Mutational analysis of an antibody Fv designed against PemK

The target is the growth inhibitor PemK from Hyphomicrobiales, with the sequence: MTTDQFKEGHVVEYSYLWKWQAELDRTEGEKDRPACVAMMIKDSVRNLTHLVILPISGTPPKSDQIAIEIPLLELKRAGLTEAKRGWITVSEYNYDILERSWDFPINRPPLGRFSRPFLKQIQSAVLPTIRGKTGRVDRTM

The starting antibody Fv has the sequence: VH: QVQLVQSGAEVKKPGASVKVSCKAFGYTFTYYTIHWVRQAPGQGLEWVGWINPENGDTRYAQKFQGRVTMTRDTSISTAYMELSRLRSDDTAVYYCARSAEEGQPALGSWGQGTMVTVSS VL: DIQMTQSPSSVSASVGDRVTIACQASQYINNRLNWYQQRPGKAPQLLIYKASSLESGVPSRFSGSGSGTDFTLTINSLQPEDFATYYCQQVAGPRYTFGGGTKLEIK

In silico complex, binder last:
């Protein structure tokens, strides 16, 4: 599998590490969970692709989380056909590098892909989190 | 060609602070995380924390939280670790180390170590 | 924090022997485990990353295996330069931890 098979808005099974898990030294992401590749930033000088990865959950956000409820049609586009409700969290993210990731499923096809309008909504909502200092969980460290 | 050169040995009294430097050569300093690892005489390795030189973000081992500060100066490609309120059990060799490849959490390049001795 | 338990704490072996060193995590860490070699008076050196991937320049007599919580470093046909202390390190949690080390001594 090559790195050019993955695009923004793709939903993959990813060993996402929640910020609260990281703060408590939990590894409850030991099994993959659905996550969205919300941003892919190519660095042509280093030939690397930087990832902003957002978790998808079947349960509503906790009081310290900000999330978007995923429309049912978008759940189907994402390949989450058994889910009745879902939320994508935008108050935190995992940072990773596609070509170097220990967790990204580069050898498996994505589950599906959000529409461009919904992806744009997600990207706008997560931008403050990216610009802030406390929402990033770095998987390359 | 990648090389991490640390500051020289230090002798300190209990209650003092120490600041160890780690100067990077042979690569783009901001692309790779710098970790600090210590080893007391005759003992094993103990992770102290990391700093991301690009943005200054840090993560510290819980045992050092509140006593350690990691900083960097990107203009001279240098990382620092400062440990305060020193105790005799802080006597150790302190290593800086760089990730083996950009974006991977393995420590491929190590400094020579800095002996810090804490005694009254 | 995730604790790493190494066993044995020391082992005596002869040149040419096969040695195995075990490392156990207190929680599931998938494959996020590294192995390091440290010769006396030297800084550690990376041997194996991601549980089983050999670092560049490491001889093929070294191998790593395991996933989840149980991991093994194997050294086939020991050479004189392999007498050192070996450490595992987990990198799954937000705060990394090393095992206690295994000292490999000449018999």
């Amino acid at each position: 599998m090559t790195t050019d098979q993955f695009k923004e808005g793709h939903v993959v099974e990813y060993s996402y590490l929640w910020k609260w898990q990281a703060e408590l030294d939990r590894t409850e992401g030991e099994k993959d969970r659905p996550a969205c590749v919300a941003m892919m930033i190519k660095d042509s000088v280093r030939n690397l692709t930087h990832l902003v990865i957002l978790p998808i959950s079947g349960t509503p956000p906790k009081s310290d989380q900000i999330a978007i409820e995923i429309p049912l049609l978008e759940l189907k586009r994402a390949g989450l056909t058994e889910a009745k409700r879902g939320w994508i969290t935008v108050s935190e993210y995992n940072y990773d590098i596609l070509e170097r990731s220990w967790d990204f499923p580069i050898n498996r096809p994505p589950l599906g892909r959000f529409s461009r309008p919904f992806l744009k909504q997600i990207q706008s909502a997560v931008l403050p989190t990216i610009r802030g200092k406390t929402g990033r969980v770095d998987r390359t460290m | 060609q990648v090389q991490l050169v640390q500051s020289g040995a230090e002798v300190k009294k209990p209650g003092a602070s120490v600041k160890v430097s780690c100067k990077a050569f042979g690569y783009t300093f901001t692309y790779y995380t710098i970790h600090w690892v210590r080893q007391a005489p005759g003992q094993g390795l103990e992770w102290v924390g990391w700093i991301n030189p690009e943005n200054g973000d840090t993560r510290y081992a819980q045992k050092f939280q509140g006593r350690v500060t990691m900083t960097r100066d990107t203009s001279i490609s240098t990382a620092y670790m400062e440990l305060s309120r020193l105790r005799s059990d802080d006597t150790a060799v302190y290593y800086c180390a760089r990730s083996a490849e950009e974006g991977q959490p393995a420590l491929g390049s190590w400094g020579q170590g800095t002996m810090v001795t804490v005694s009254s | 924090d995730i604790q790493m338990t190494q066993s044995p704490s020391s082992v005596s072996a002869s040149v040419g022997d096969r040695v195995t060193i075990a490392c156990q995590a207190s929680q599931y860490i998938n494959n996020r485990l590294n192995w390091y070699q440290q010769r006396p008076g030297k800084a550690p050196q990376l041997l194996i990353y991601k549980a089983s991937s050999l670092e560049s320049g490491v001889p093929s007599r070294f191998s790593g295996s395991g996933s989840g919580t149980d991991f093994t470093l194997t050294i086939n046909s020991l050479q004189p330069e392999d007498f050192a202390t070996y450490y595992c390190q987990q990198v799954a949690g937000p705060r990394y931890t090393f095992g206690g080390g295994t000292k490999l001594e000449i018999k």

The site on PemK consists largely of loops. It includes S15 to L17, D25 to T27 and G29 to K31, with helical Q21 to E23 lying between the first two stretches. It also takes in loop residues R46, R100, W102 and D103, strand residues L48, H50, Y95 and I97, and the C-terminal tail, R139 to M141.

Binder residues are marked VH or VL, and unmarked residues belong to the target. Numbering is sequential along each chain. All structures and effects on binding described here are computed, not measured. Each design is made from the running best and compared with it, beginning with the starting Fv, which has no reliable pose on the target.

1. It would seem that VH Q104Y leaves predicted affinity for the target lower. An aromatic ring replaces a flexible amide in CDR-H3, but neither Fv is placed with confidence, so contacts cannot explain the loss. The starting Fv remains the running best.

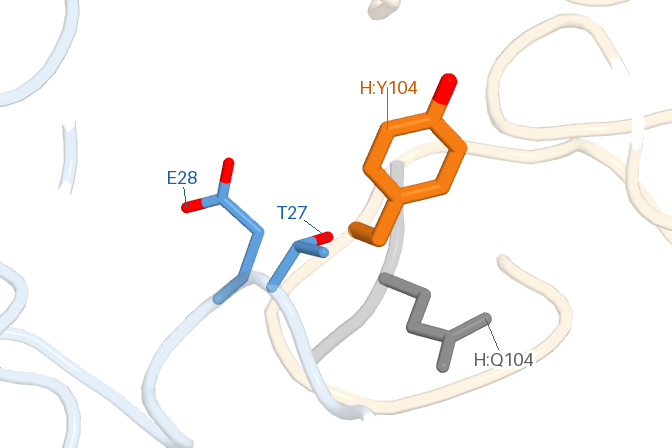
VH Q104Y with target T27 and E28, the binders superposed, showing the old side chain in gray, the new one in orange and target residues in blue. The close-ups each come from a single predicted structure, whose polar contacts are dashed; the description keeps to bonds found in a majority of the models.

2. Per the model, binding after VH G103R/A106S moves neither appreciably up nor down relative to the running best. CDR-H3 acquires a positive charge and a hydroxyl group, yet the Fv still lacks a dependable pose. Neither mutation is kept.

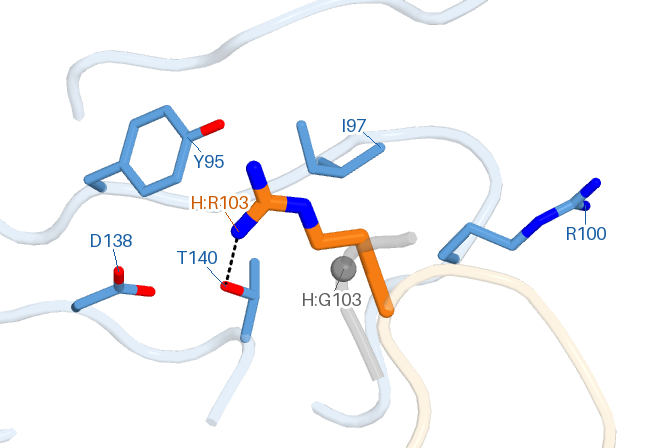
VH G103R with target Y95, I97, R100, D138 and T140.

3. The VL R95H variant is predicted to be less able to bind the target. Histidine is shorter than arginine and mostly uncharged, but with the placement uncertain both before and after, this CDR-L3 change cannot be tied to any interaction. The arginine stays.

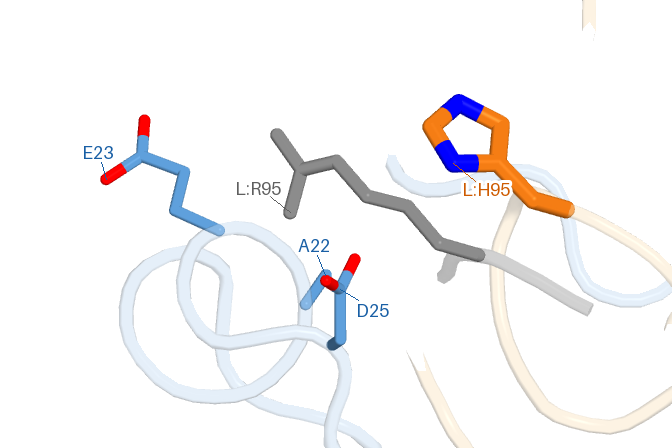
VL R95H with target A22, E23 and D25.

4. It would seem that VL G93L leaves predicted affinity much higher. The Fv now adopts a well-defined pose, with the new CDR-L3 leucine resting against L17 and D25. Leucine probably supplies a nonpolar partner for L17 that glycine cannot, and it may also restrain the loop. This design becomes the running best.

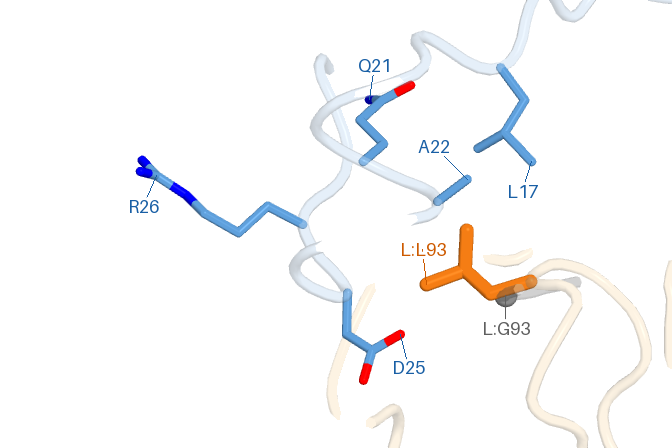
VL G93L with target L17, Q21, A22, D25 and R26.

5. Modelled binding after VH Y31D/H35V moves sharply downward. In the running best, VH Y31 lies against R46 and VH H35 grazes M141, whereas the variant cannot be placed reliably. Aspartate could in principle pair with R46, but may be a poor substitute for the broad face of a ring. The two CDR-H1 mutations cannot be judged separately, and both are dropped.

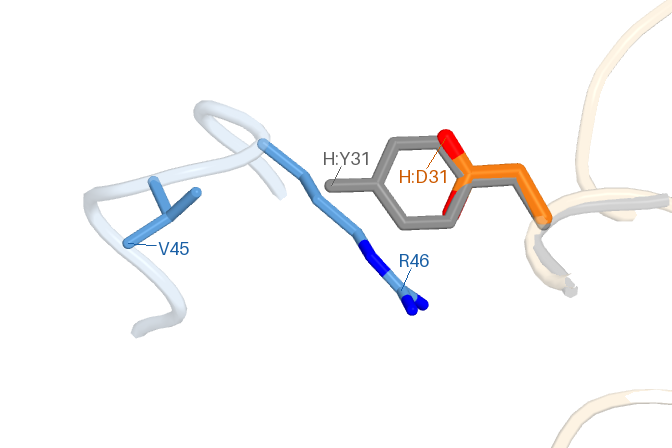
VH Y31D with target V45 and R46, the binders superposed.

6. The variant with VH L107I/VL A92Y is expected to be better able to bind the target. Neither residue at VH 107 makes a persistent target contact. VL A92 only brushes L17, while the tyrosine also reaches lightly to S15 and R139. Elsewhere, VH R59 gains a hydrogen bond to the A22 backbone, and VL Q27 loses its bond to the D25 backbone. The tyrosine's reach may help, though an indirect effect of the isoleucine on CDR-H3 is also possible. Both mutations enter the running best.

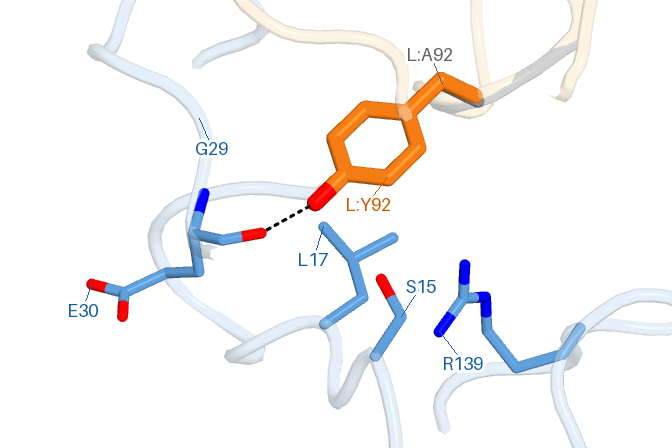
VL A92Y with target S15, L17, G29, E30 and R139.

7. VH G103Y would seem to leave computed affinity much higher. Where glycine only skims I97, R100 and T140, tyrosine packs against all of them and against L48. The ring plausibly covers a nonpolar patch formed by L48, I97 and the aliphatic stem of R100. The rest of the interface adjusts: VL Q27 regains its bond to D25, the VL Y28 backbone hydrogen-bonds to T27, and VL Y92 settles onto L17. The salt bridges from VH E54 to R46 and from VH E101 to R100 disappear, as does the bond from VH R59 to A22, suggesting that the new contacts outweigh them. This design becomes the running best.

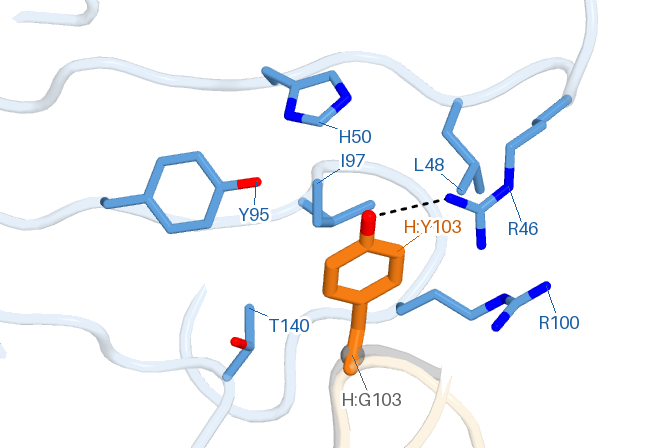
VH G103Y with target L48, H50, Y95, I97, R100 and T140.

8. Per the model, binding after VL R32L/Y96T falls steeply. Beforehand, VL R32 forms a salt bridge with D103 and a hydrogen bond to the R139 backbone, while VL Y96 lies against M141 and bonds to its backbone. Afterwards, no trustworthy pose remains. Leucine cannot make these polar interactions and threonine probably lacks the reach, so either could be responsible. The running best is unchanged.

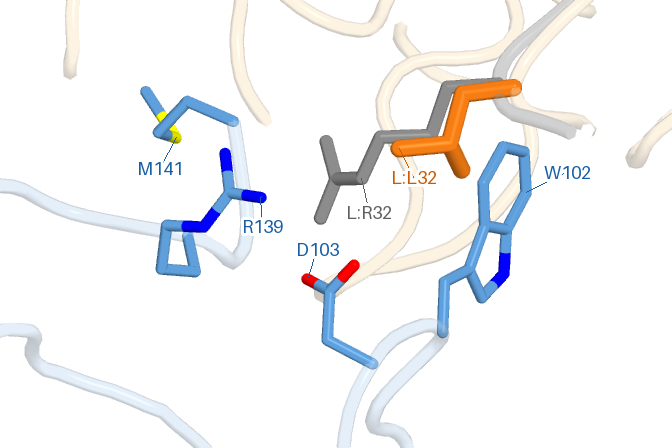
VL R32L with target W102, D103, R139 and M141, the binders superposed.

9. The VH P105W variant is predicted to be far less able to bind. The proline nestles against W102 and M141, and with tryptophan the Fv loses its defined placement. The indole may be too bulky for this space, or CDR-H3 may depend on proline for its shape. The proline is retained.

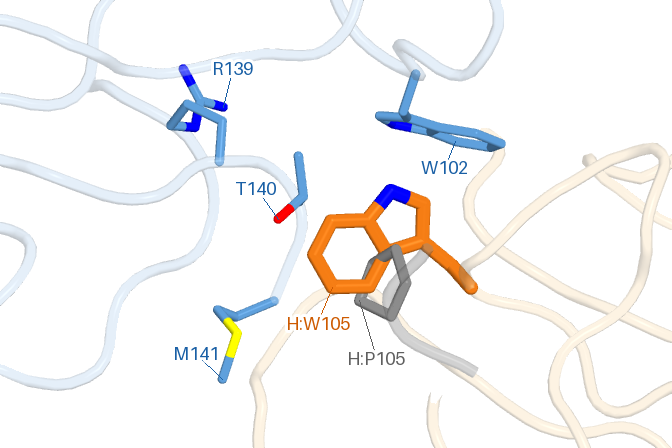
VH P105W with target W102, R139, T140 and M141.

10. It would seem that VH Y103G/Q104F leaves predicted affinity lower. The return to glycine gives up L48 and leaves only faint contact with I97, R100 and T140. Phenylalanine packs against R100 and W102, but lacks the hydrogen bond from VH Q104 to the R100 backbone and the main-chain bond with T140. Backbone bonds from VL Y28 to T27 and from VL Y92 to R139 also go. In light of design 7, losing the tyrosine could suffice to explain the decline, so the effect of phenylalanine is unresolved. Neither mutation is adopted.

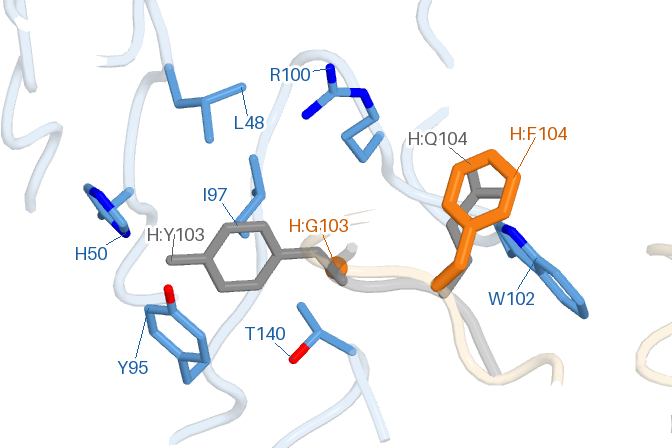
VH Y103G/Q104F with target L48, I97, R100, W102 and T140.

11. Modelled binding after VL Y28D/L93F drops far below that of the running best. VL Y28 lies over G29 and E30 and bonds to T27 through its backbone, whereas aspartate keeps only glancing contact and brings a negative charge near E30. VL L93, which by now packs against L17 and D25 to T27, gives way to a ring that keeps L17 but turns to Q21 and A22. VL Y92 trades T27 for E30 and loses its bond to R139, and VL Q27 releases D25, although VL R32 gains a bond to the M141 backbone. A looser hold on the D25 to T27 loop may underlie the joint effect, and the pair is discarded.

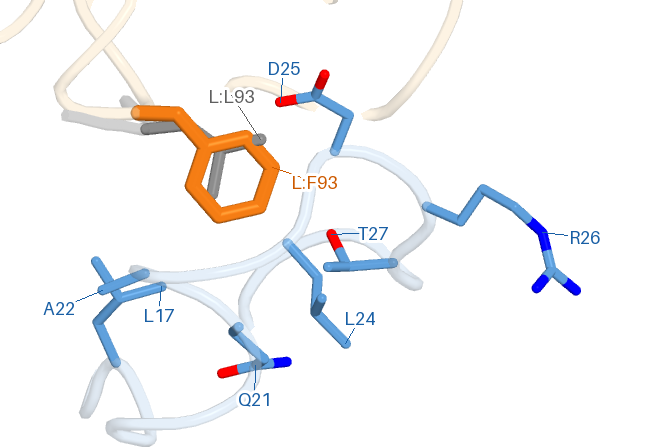
VL L93F with target L17, Q21, A22, D25, R26 and T27.

12. The variant with VH W50M/VL Y92D is expected to be much less able to bind. Methionine still contacts M141, as the tryptophan does, while VH R59 replaces VH T33 against that residue. Aspartate forfeits the tyrosine's packing with L17 and T27 and its backbone bond to R139. It forms a salt bridge with R26, but also sits near the like-charged E30. The new ion pair apparently cannot offset the losses, though the share of each mutation is unknown. Neither is carried forward.

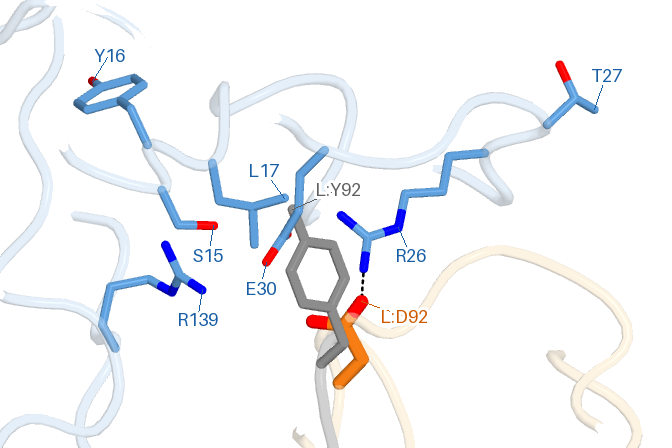
VL Y92D with target L17, R26, T27, E30 and R139.

13. VL R95L would seem to leave predicted affinity about where it was. Arginine forms a salt bridge with D25 and a hydrogen bond to the E23 backbone, whereas leucine simply rests against D25. VL R32 gains a bond to the M141 backbone as VL Q27 loses its bond to D25. The arginine's polar contacts may add little net benefit, or the new contacts may compensate. Since histidine fares worse in the starting Fv, this tolerance need not be general. The running best stands.

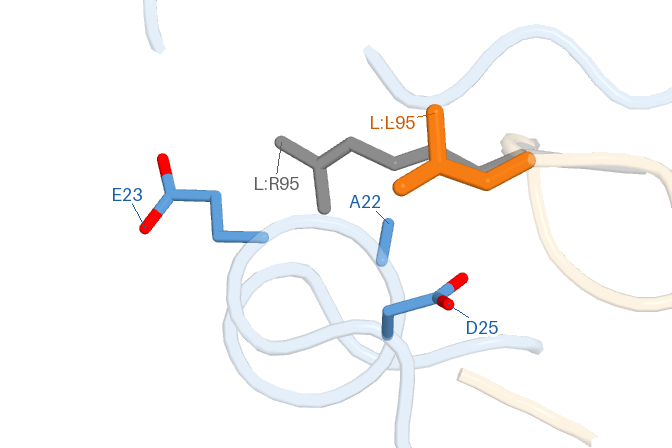
VL R95L with target A22, E23 and D25.

14. Per the model, binding after VL P94V moves strongly downward. Proline sits against L17 and A22, while valine, in a shifted pose, meets D25 and T27 and makes a main-chain hydrogen bond with D25. VH E101 pairs with R100, VL N30 engages E28, and VL D1 is no longer near the like-charged D25, but VH T33 leaves M141 and VL Q27 loses its bond to D25. Proline probably holds CDR-L3 in a shape worth more than these gains, and it is retained.

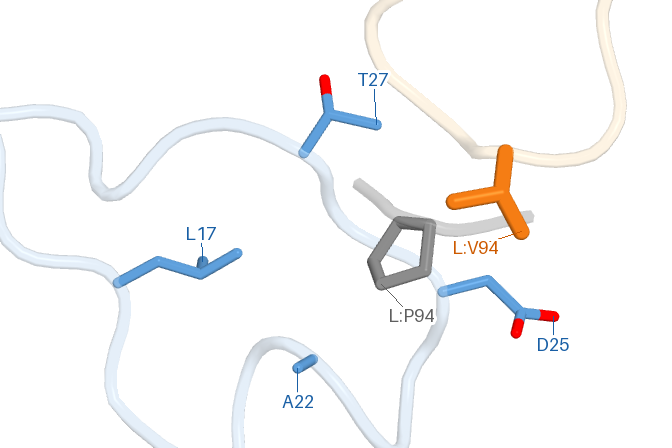
VL P94V with target L17, A22, D25 and T27.

15. The VL Y28W variant is predicted to be about as able to bind as the running best. Tryptophan preserves the backbone bond to T27 and the packing over G29 and E30, suggesting that either flat ring can cover this stretch. VL R32 gains contact with W102, and VL Y92 loses its backbone bond to R139. The tyrosine stays.

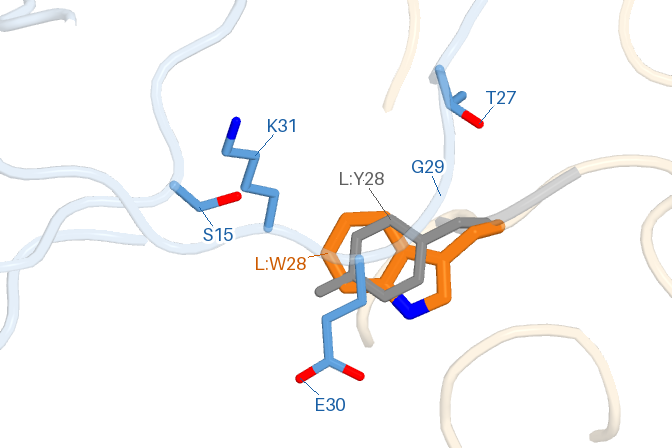
VL Y28W with target S15, T27, G29, E30 and K31.

16. It would seem that VH P105S/VL Y28I leaves computed affinity much lower. The proline against W102 and M141 and the ring over G29 and E30 are removed together, and the pose becomes uncertain. Serine may loosen CDR-H3, and branched isoleucine may fit poorly where a ring lies flat, but neither effect is isolated. Both mutations are set aside.

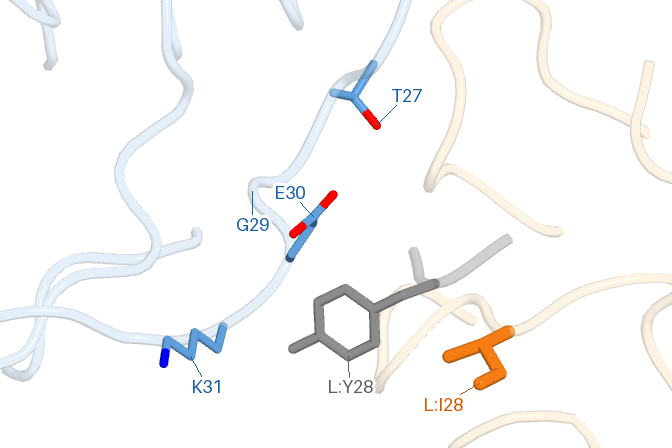
VL Y28I with target T27, G29, E30 and K31.

17. Modelled binding after VL R32W falls far below that of the running best. The salt bridge with D103 and the bond to the R139 backbone vanish, and the Fv takes a different pose, with tryptophan against W20 and L24. Consistent with design 8, the arginine appears to help fix the Fv's orientation despite the nearby positive charge of R139. It is retained.

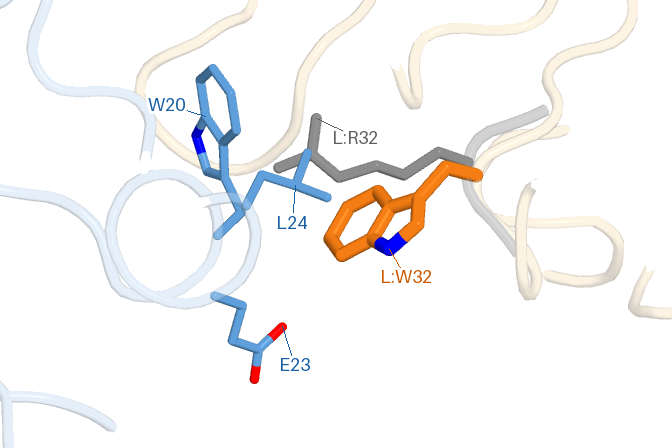
VL R32W with target W20, E23 and L24, the binders superposed.

The best design overall is design 7, which carries VH G103Y/L107I and VL A92Y/G93L. It has a confidently modelled interface and is predicted to bind far better than the starting Fv. Its sequence is: VH: QVQLVQSGAEVKKPGASVKVSCKAFGYTFTYYTIHWVRQAPGQGLEWVGWINPENGDTRYAQKFQGRVTMTRDTSISTAYMELSRLRSDDTAVYYCARSAEEYQPAIGSWGQGTMVTVSS VL: DIQMTQSPSSVSASVGDRVTIACQASQYINNRLNWYQQRPGKAPQLLIYKASSLESGVPSRFSGSGSGTDFTLTINSLQPEDFATYYCQQVYLPRYTFGGGTKLEIK

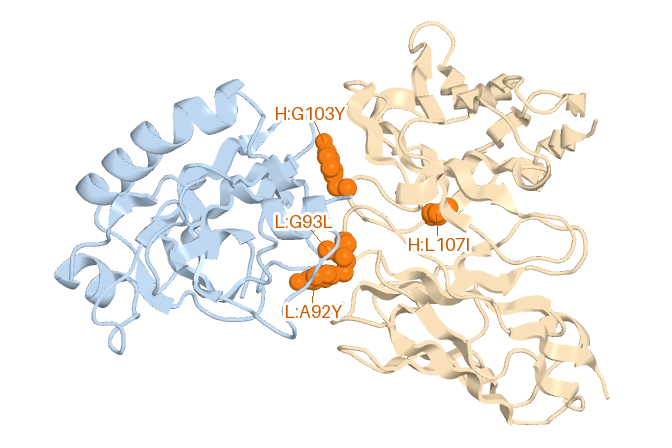
The whole final complex, with PemK in pale blue, the Fv in pale orange and the side chains that differ from the start as orange spheres.

Against PemK, the predictions favor well-fitted packing from both CDR3 loops. The clearest gains come from replacing glycines: leucine at VL 93 meets L17 and the D25 to T27 loop, and tyrosine at VH 103 covers L48, I97, R100 and T140. Tyrosine at VL 92 extends the packing around L17, although its benefit is seen only together with VH L107I. The predictions also favor keeping proline at VL 94 and VH 105, arginine at VL 32 opposite D103, and an aromatic ring, tyrosine or tryptophan, at VL 28. Around these, W102 is enclosed by VH Q104 to A106 with VL Y49, VL K50 and VL V91, and M141 by VH T33, VH W50, VH P105 and VL Y96. VH Y31 and VH E102 engage R46. Most of these supporting contacts are not tested singly, while VL 95 accepts leucine as readily as arginine.

The changes the predictions most clearly disfavor are valine in place of VL P94 and bulky tryptophan in place of VH P105 or VL R32. Every design that exchanges an interface tyrosine for aspartate is also predicted to bind much more weakly, though each carries a second mutation. A new salt bridge is not in itself a sign of improvement on this surface, where the favored design adds close packing while keeping the prolines and the pairing with D103.